# Nanobody variants against a plasmid stabilization protein from Bacteroidia

Target, plasmid stabilization protein: MSYPVRYSTRAYTEYEEILEYVFENFGANVAAKIDRYFEEMIDHIAVNPYLYPYSNKKKNLRRCVISSQTTLYYRFNGEYVELASFRGNRMNPETLSL

Starting nanobody (numbered sequentially, not by an antibody scheme): QVQLQESGGGLVQPGGSLRLSCAASGDNFDKYTVGWYRQAPGHQRELVAVKFVSGPSFYTESVKGRFTISRDNARKMVYLQMNSLKPEDTAVYYCNAADAGYSIYDEDDYAYWGQGTQVTVSS

All structures, and all verdicts on whether an edit strengthens, weakens or maintains binding, come from computation rather than measurement.

## p.Ser54Gly/p.Tyr102Gln

Binder Ser54, in CDR2, lies against target Tyr15 and Glu39 and hydrogen-bonds to Asp35 through both backbone and side chain. Binder Tyr102, in CDR3, touches target Arg36 and hydrogen-bonds to Glu40. With glycine and glutamine in their places, predicted binding is much weaker. The variant cannot be reliably placed on the target. Losing the serine hydroxyl may be costly, but the effects of the two edits cannot be separated.

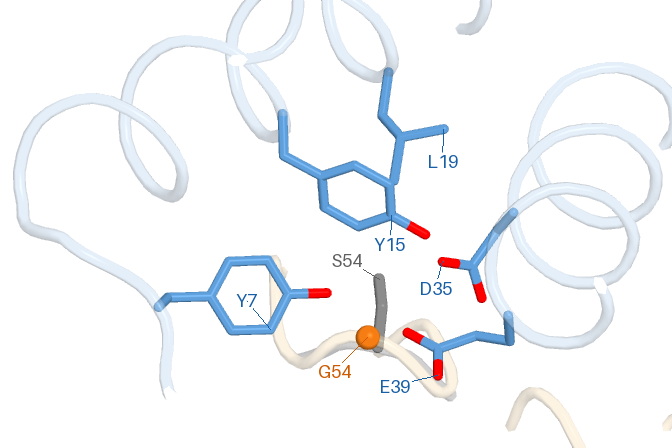
The p.Ser54Gly site with target Tyr15, Asp35 and Glu39, with the old side chain in gray, the new in orange and target residues in blue. The close-ups each come from a single predicted structure, whose polar contacts are dashed; a bond that most other predictions lack is treated as absent in the text.

## p.Ile104Leu

In the parent, CDR3 residue Ile104 touches target Lys33 and Pro93. Its isomer leucine leaves predicted binding essentially unchanged, and the parent is kept. Leu104 retains target Lys33 and trades Pro93 for Ile34, while binder Tyr102 loses its hydrogen bond to target Glu40. The position seems to accept either aliphatic shape.

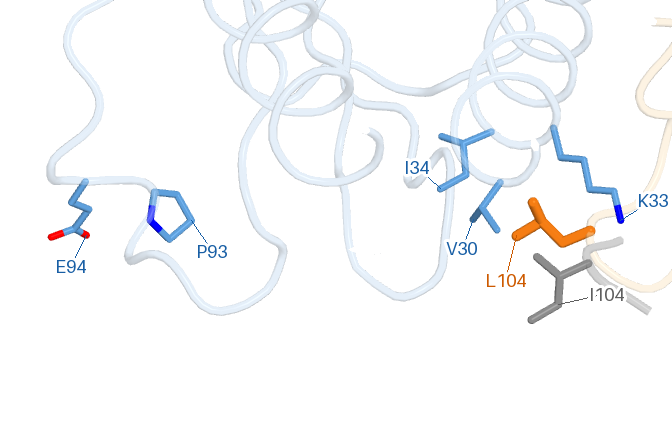
The p.Ile104Leu edit with target Lys33, Ile34 and Pro93.

## p.Phe58Trp/p.Ile104Tyr

Binder Phe58, in CDR2, rests on a helical patch formed by target Glu16, Leu19, Glu20 and Phe23, and binder Ile104 meets target Lys33 and Pro93. Enlarging them to tryptophan and tyrosine makes predicted binding far weaker. No dependable complex emerges. Either larger ring could crowd the interface, and the pair is discarded.

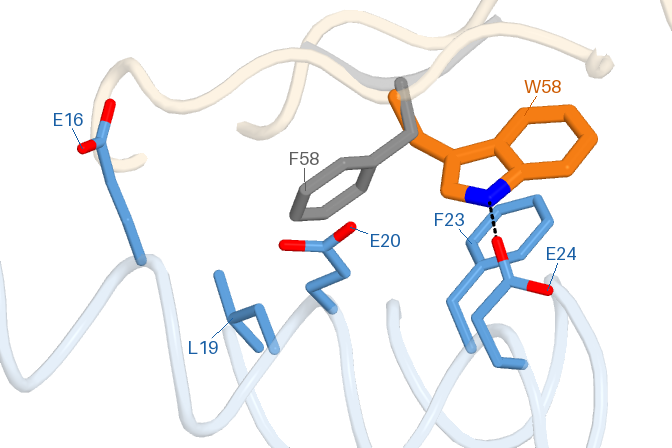
The p.Phe58Trp edit with target Glu16, Leu19, Glu20 and Phe23.

## p.Phe52Tyr/p.Gly55Glu

Both edits fall in CDR2, where Phe52 sits among target Leu19, Ala31, Ala32 and Asp35, and Gly55 only grazes target Tyr12. Predicted binding is much weaker than the parent's. The binding mode becomes uncertain, so any explanation is tentative. A tyrosine hydroxyl may fit poorly in this largely nonpolar site, or glutamate may strain the loop and bring negative charge to an acidic surface.

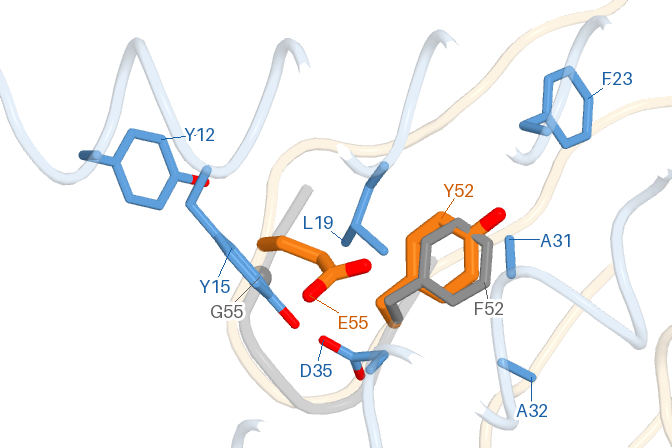
The p.Phe52Tyr/p.Gly55Glu variant laid onto the parent's pose, with target Tyr12, Leu19, Ala31, Ala32 and Asp35.

## p.Ala100Gly

The methyl group of CDR3 residue Ala100, removed here, sits where the loop meets target Ala32 and Lys33. Without it, predicted binding is weaker, and the parent stands. The model finds no convincing placement for this variant. Glycine probably gives up nonpolar contact while making the loop more flexible.

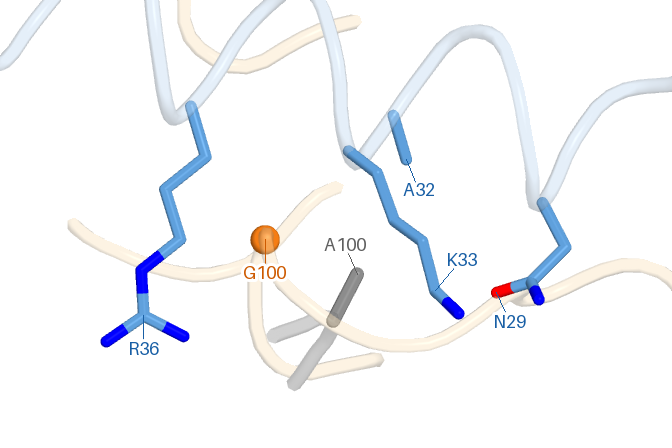
The p.Ala100Gly variant laid onto the parent's pose, with target Ala32, Lys33 and Arg36.

## p.Ala100Val

The same binder alanine, beside target Ala32 and Lys33, is now replaced by valine. Predicted binding is stronger, and this variant becomes the parent. Val100 keeps both neighbors and adds a backbone hydrogen bond to target Arg36. Together with the glycine result, this suggests that a somewhat larger, branched side chain fills the space better and steadies CDR3.

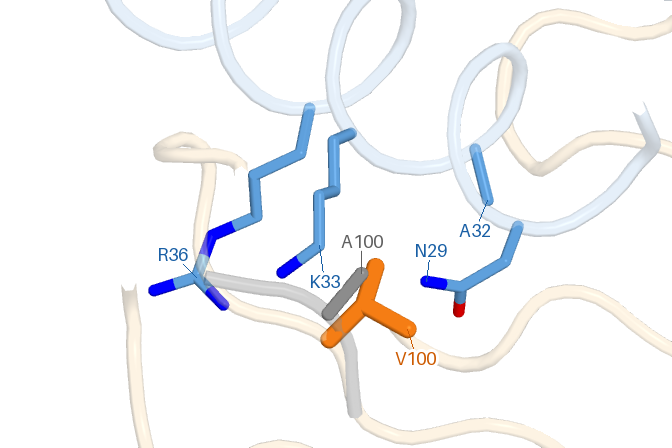
The p.Ala100Val edit with target Ala32, Lys33 and Arg36.

## p.Tyr102Pro

In the current parent, binder Tyr102 lies along target Arg36, Tyr37 and Glu40. Proline here gives stronger predicted binding and is carried forward. Pro102 touches the same residues, so the contacts alone do not explain the gain. Its ring restricts the backbone and may hold CDR3 in a shape that suits the target helix, with no need for an aromatic side chain.

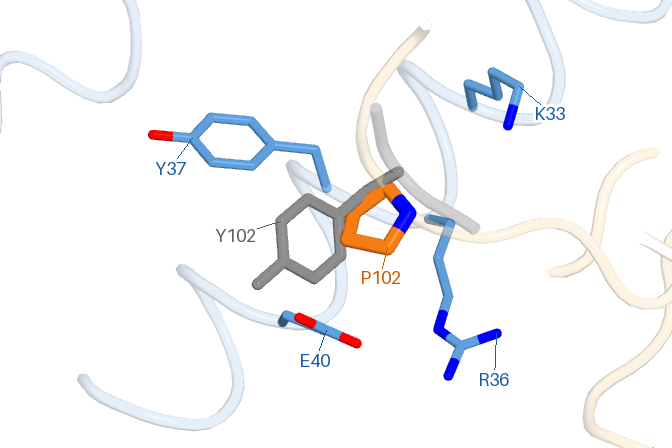
The p.Tyr102Pro edit with target Arg36, Tyr37 and Glu40.

## p.Phe58Tyr

This edit adds a hydroxyl to binder Phe58, which covers target Glu16, Leu19, Glu20 and Phe23. The result is weaker predicted binding, so phenylalanine stays. Tyr58 shifts toward target Glu24, keeping Glu20 and Phe23 but leaving Glu16 and Leu19. Binder Pro56 gains contact with target Tyr15, and binder Lys64 forms a salt bridge with target Glu20. These apparently fail to make up for moving the ring off the hydrophobic leucine.

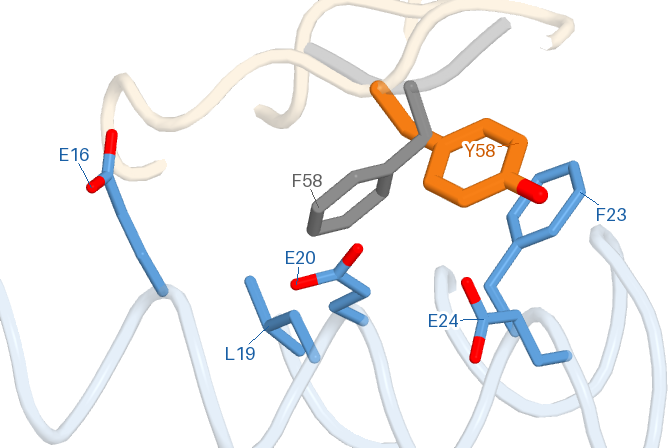
The p.Phe58Tyr edit with target Leu19, Glu20, Phe23 and Glu24.

## p.Asp109Glu

CDR3 residue Asp109 forms a salt bridge with target Lys33, and glutamate extends the same charge by one methylene. Predicted binding becomes far weaker. Glu109 makes no consistent contact with the target, and the backbone hydrogen bonds from binder Gly101 and Ser103 to target Lys33 also disappear. The shorter aspartate probably holds the lysine where the loop backbone can reach it, so charge alone is not enough.

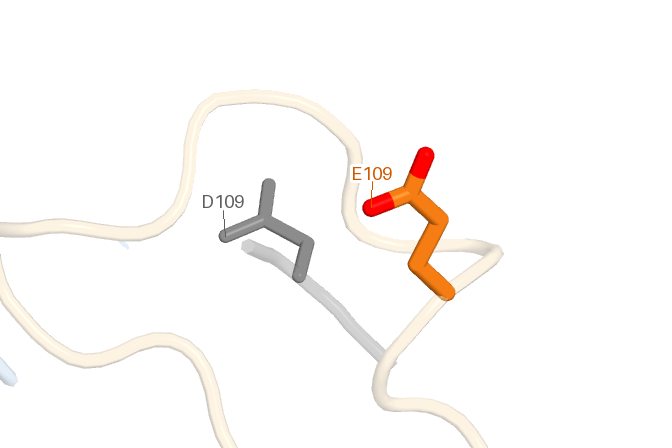
The p.Asp109Glu edit with the parent laid onto the variant's pose, where no target residue is near enough to be drawn.

## p.Phe52Asn

Asparagine replaces binder Phe52, the ring set between target Leu19, Ala31, Ala32 and Asp35. Predicted binding is again much weaker. The complex can no longer be modelled with confidence. Because this edit is made alone, it points to the ring as an anchor: a small polar amide probably cannot cover the nonpolar surface of the leucine and alanines.

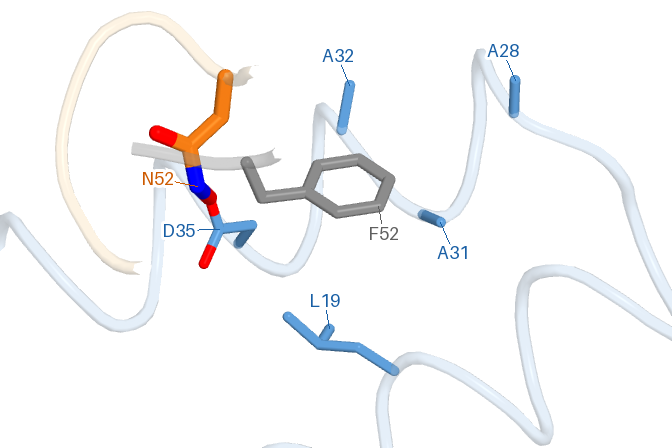
The p.Phe52Asn edit with target Leu19, Ala31, Ala32 and Asp35.

## p.Gly101Leu/p.Ser103Asp

Binder Gly101 and Ser103, both in CDR3, hydrogen-bond to target Lys33 through their backbones. Changing them to leucine and aspartate yields weaker predicted binding, and neither is kept. Both bonds survive, binder Ile104 gains contact with the lysine, and binder Asp106 adds a backbone bond to it. The contacts therefore do not account for the loss. Leucine's bulk or another acid in an already acidic loop could be responsible.

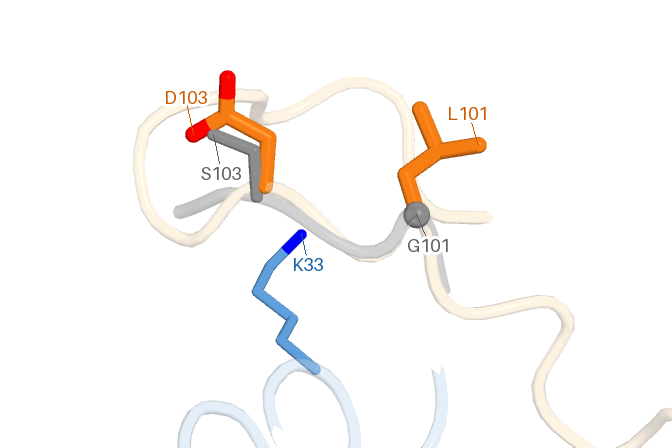
The p.Gly101Leu/p.Ser103Asp edits with target Lys33.

## p.Pro56Gln

In CDR2, Pro56 nestles against target Tyr12, Glu16 and Leu19. With glutamine, predicted binding is weaker and the parent is retained. Gln56 keeps those neighbors and reaches target Tyr15. Elsewhere, binder Lys64 forms a salt bridge with target Glu24, and the binder Asp106 backbone bonds to target Lys33. Despite these additions, a flexible polar side chain may be a poor match for the target's tyrosine rings and leucine.

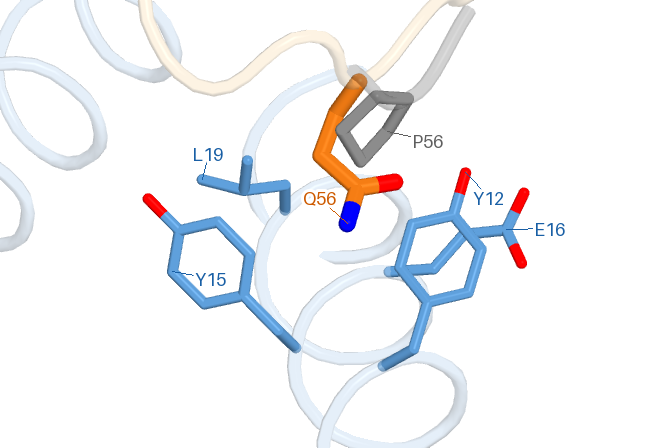
The p.Pro56Gln edit with target Tyr12, Tyr15, Glu16 and Leu19.

## p.Phe52Gly

This edit removes the whole side chain of binder Phe52 from its site among target Leu19, Ala31, Ala32 and Asp35. Far weaker predicted binding follows. As with asparagine, the nanobody has no well-defined position on the target. Both results are consistent with a need for a large nonpolar group here.

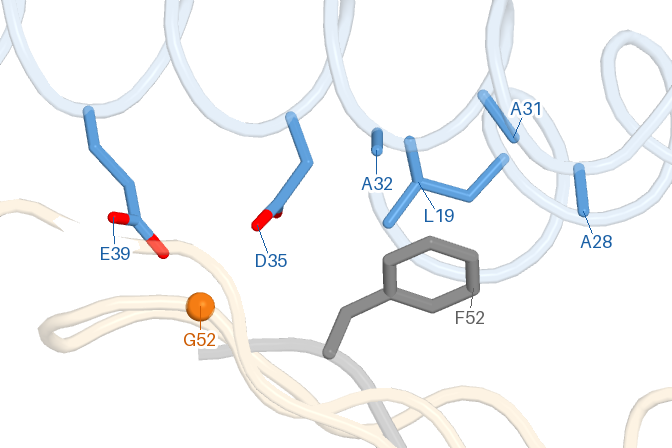
The p.Phe52Gly edit with target Leu19, Ala31, Ala32 and Asp35.

## p.Val53Arg

CDR2 residue Val53 hydrogen-bonds to target Asp35 through its backbone. Arginine at this position leads to weaker predicted binding and is not adopted. Arg53 forms a salt bridge with target Glu39, but it loses the backbone bond and comes close to the positively charged target Arg36. Binder Ser54 also leaves target Tyr15, while binder Lys64 pairs with target Glu24. Repulsion and a disturbed loop probably outweigh the new ion pairs.

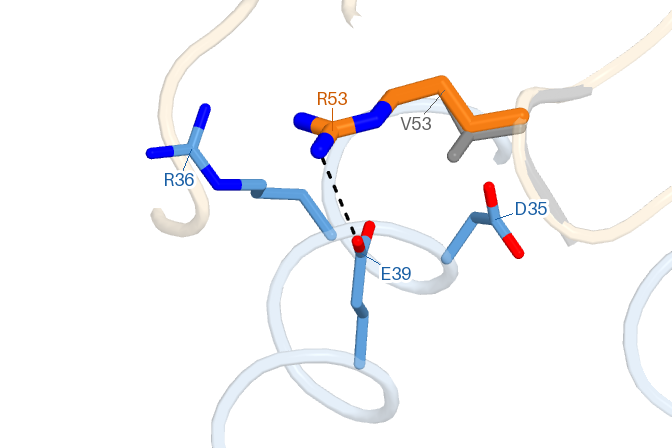
The p.Val53Arg edit with target Asp35, Arg36 and Glu39.

## p.Pro56Val/p.Gly101Ala

Binder Pro56 touches target Tyr12, Glu16 and Leu19, and the binder Gly101 backbone bonds to target Lys33. With valine and alanine respectively, predicted binding is stronger, and both edits pass into the parent.

Val56 keeps the proline's neighbors and adds target Tyr15. Ala101 only brushes target Lys33, which gains a backbone bond from binder Asp106, and binder Val50 loosens its contact with target Phe23. The Gln56 variant also reached Tyr15 and had the Asp106 bond, so those contacts alone are not the explanation. Valine's compact nonpolar shape may suit the patch, or alanine may stiffen CDR3, but neither edit is tested alone.

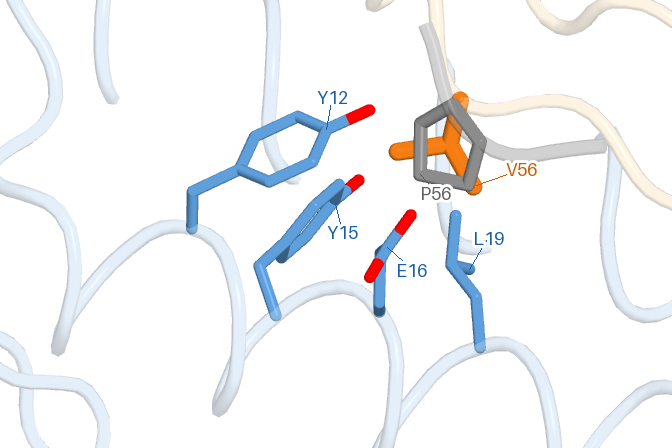
The p.Pro56Val edit with target Tyr12, Tyr15, Glu16 and Leu19.

## p.Val50Glu

CDR2 residue Val50 now makes only slight contact with target Phe23. When it becomes glutamate, predicted binding is weaker, so valine remains. Glu50 merely skims target Phe23 and Ala28, and binder Thr33 loses contact with target Ala32. A charge without a partner is probably unfavorable beside this nonpolar surface.

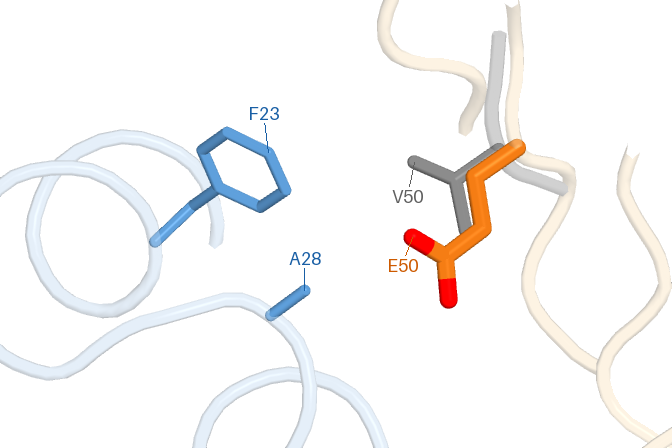
The p.Val50Glu edit with target Phe23 and Ala28.

## Final design and target preferences

The best design carries p.Pro56Val/p.Ala100Val/p.Gly101Ala/p.Tyr102Pro. Its predicted binding is much stronger than that of the starting nanobody, and its interface is modelled with confidence.

Final sequence: QVQLQESGGGLVQPGGSLRLSCAASGDNFDKYTVGWYRQAPGHQRELVAVKFVSGVSFYTESVKGRFTISRDNARKMVYLQMNSLKPEDTAVYYCNAADVAPSIYDEDDYAYWGQGTQVTVSS

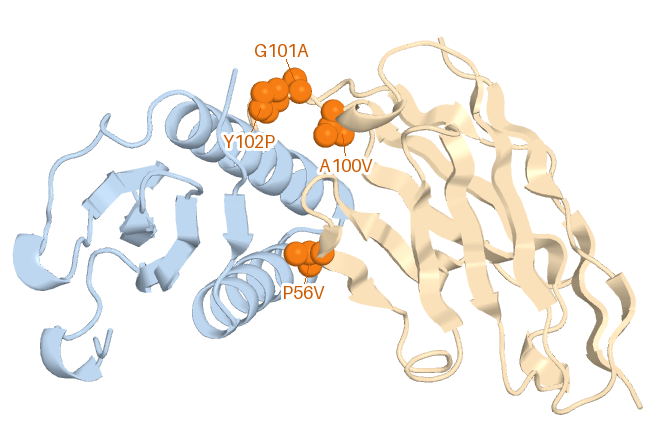
The whole final complex, with the target in pale blue, the binder in pale orange and side chains that differ from the start as orange spheres.

The predictions favor nonpolar coverage of the target's helical face around Leu19, Phe23, Ala31 and Ala32. Phenylalanine is preferred at binder positions 52 and 58, supported by Thr33 in CDR1 against target Ala32 and framework Leu47 against target Phe23. Compact nonpolar residues suit the neighboring sites: valine at binder position 100, proline at 102 and, as a pair, valine at 56 with alanine at 101. Binder position 104 appears to tolerate isoleucine or leucine.

The favored polar contacts center on target Asp35 and Lys33. Asp35 is held by the backbones of binder Val53 and Ser54 and by the serine hydroxyl. Lys33 is held by the backbones of binder Ser103 and Asp106 and by the short acidic side chain of Asp109, which also hydrogen-bonds to target Asn29.

The predictions disfavor small or polar replacements for binder Phe52, tyrosine at 58, glutamine at 56, glycine at 100 and a longer acid at 109. They also argue against negative charge at binder position 50 and positive charge at 53, beside target Arg36. Extra contacts, including salt bridges, are not enough when the side chain fits its surroundings poorly.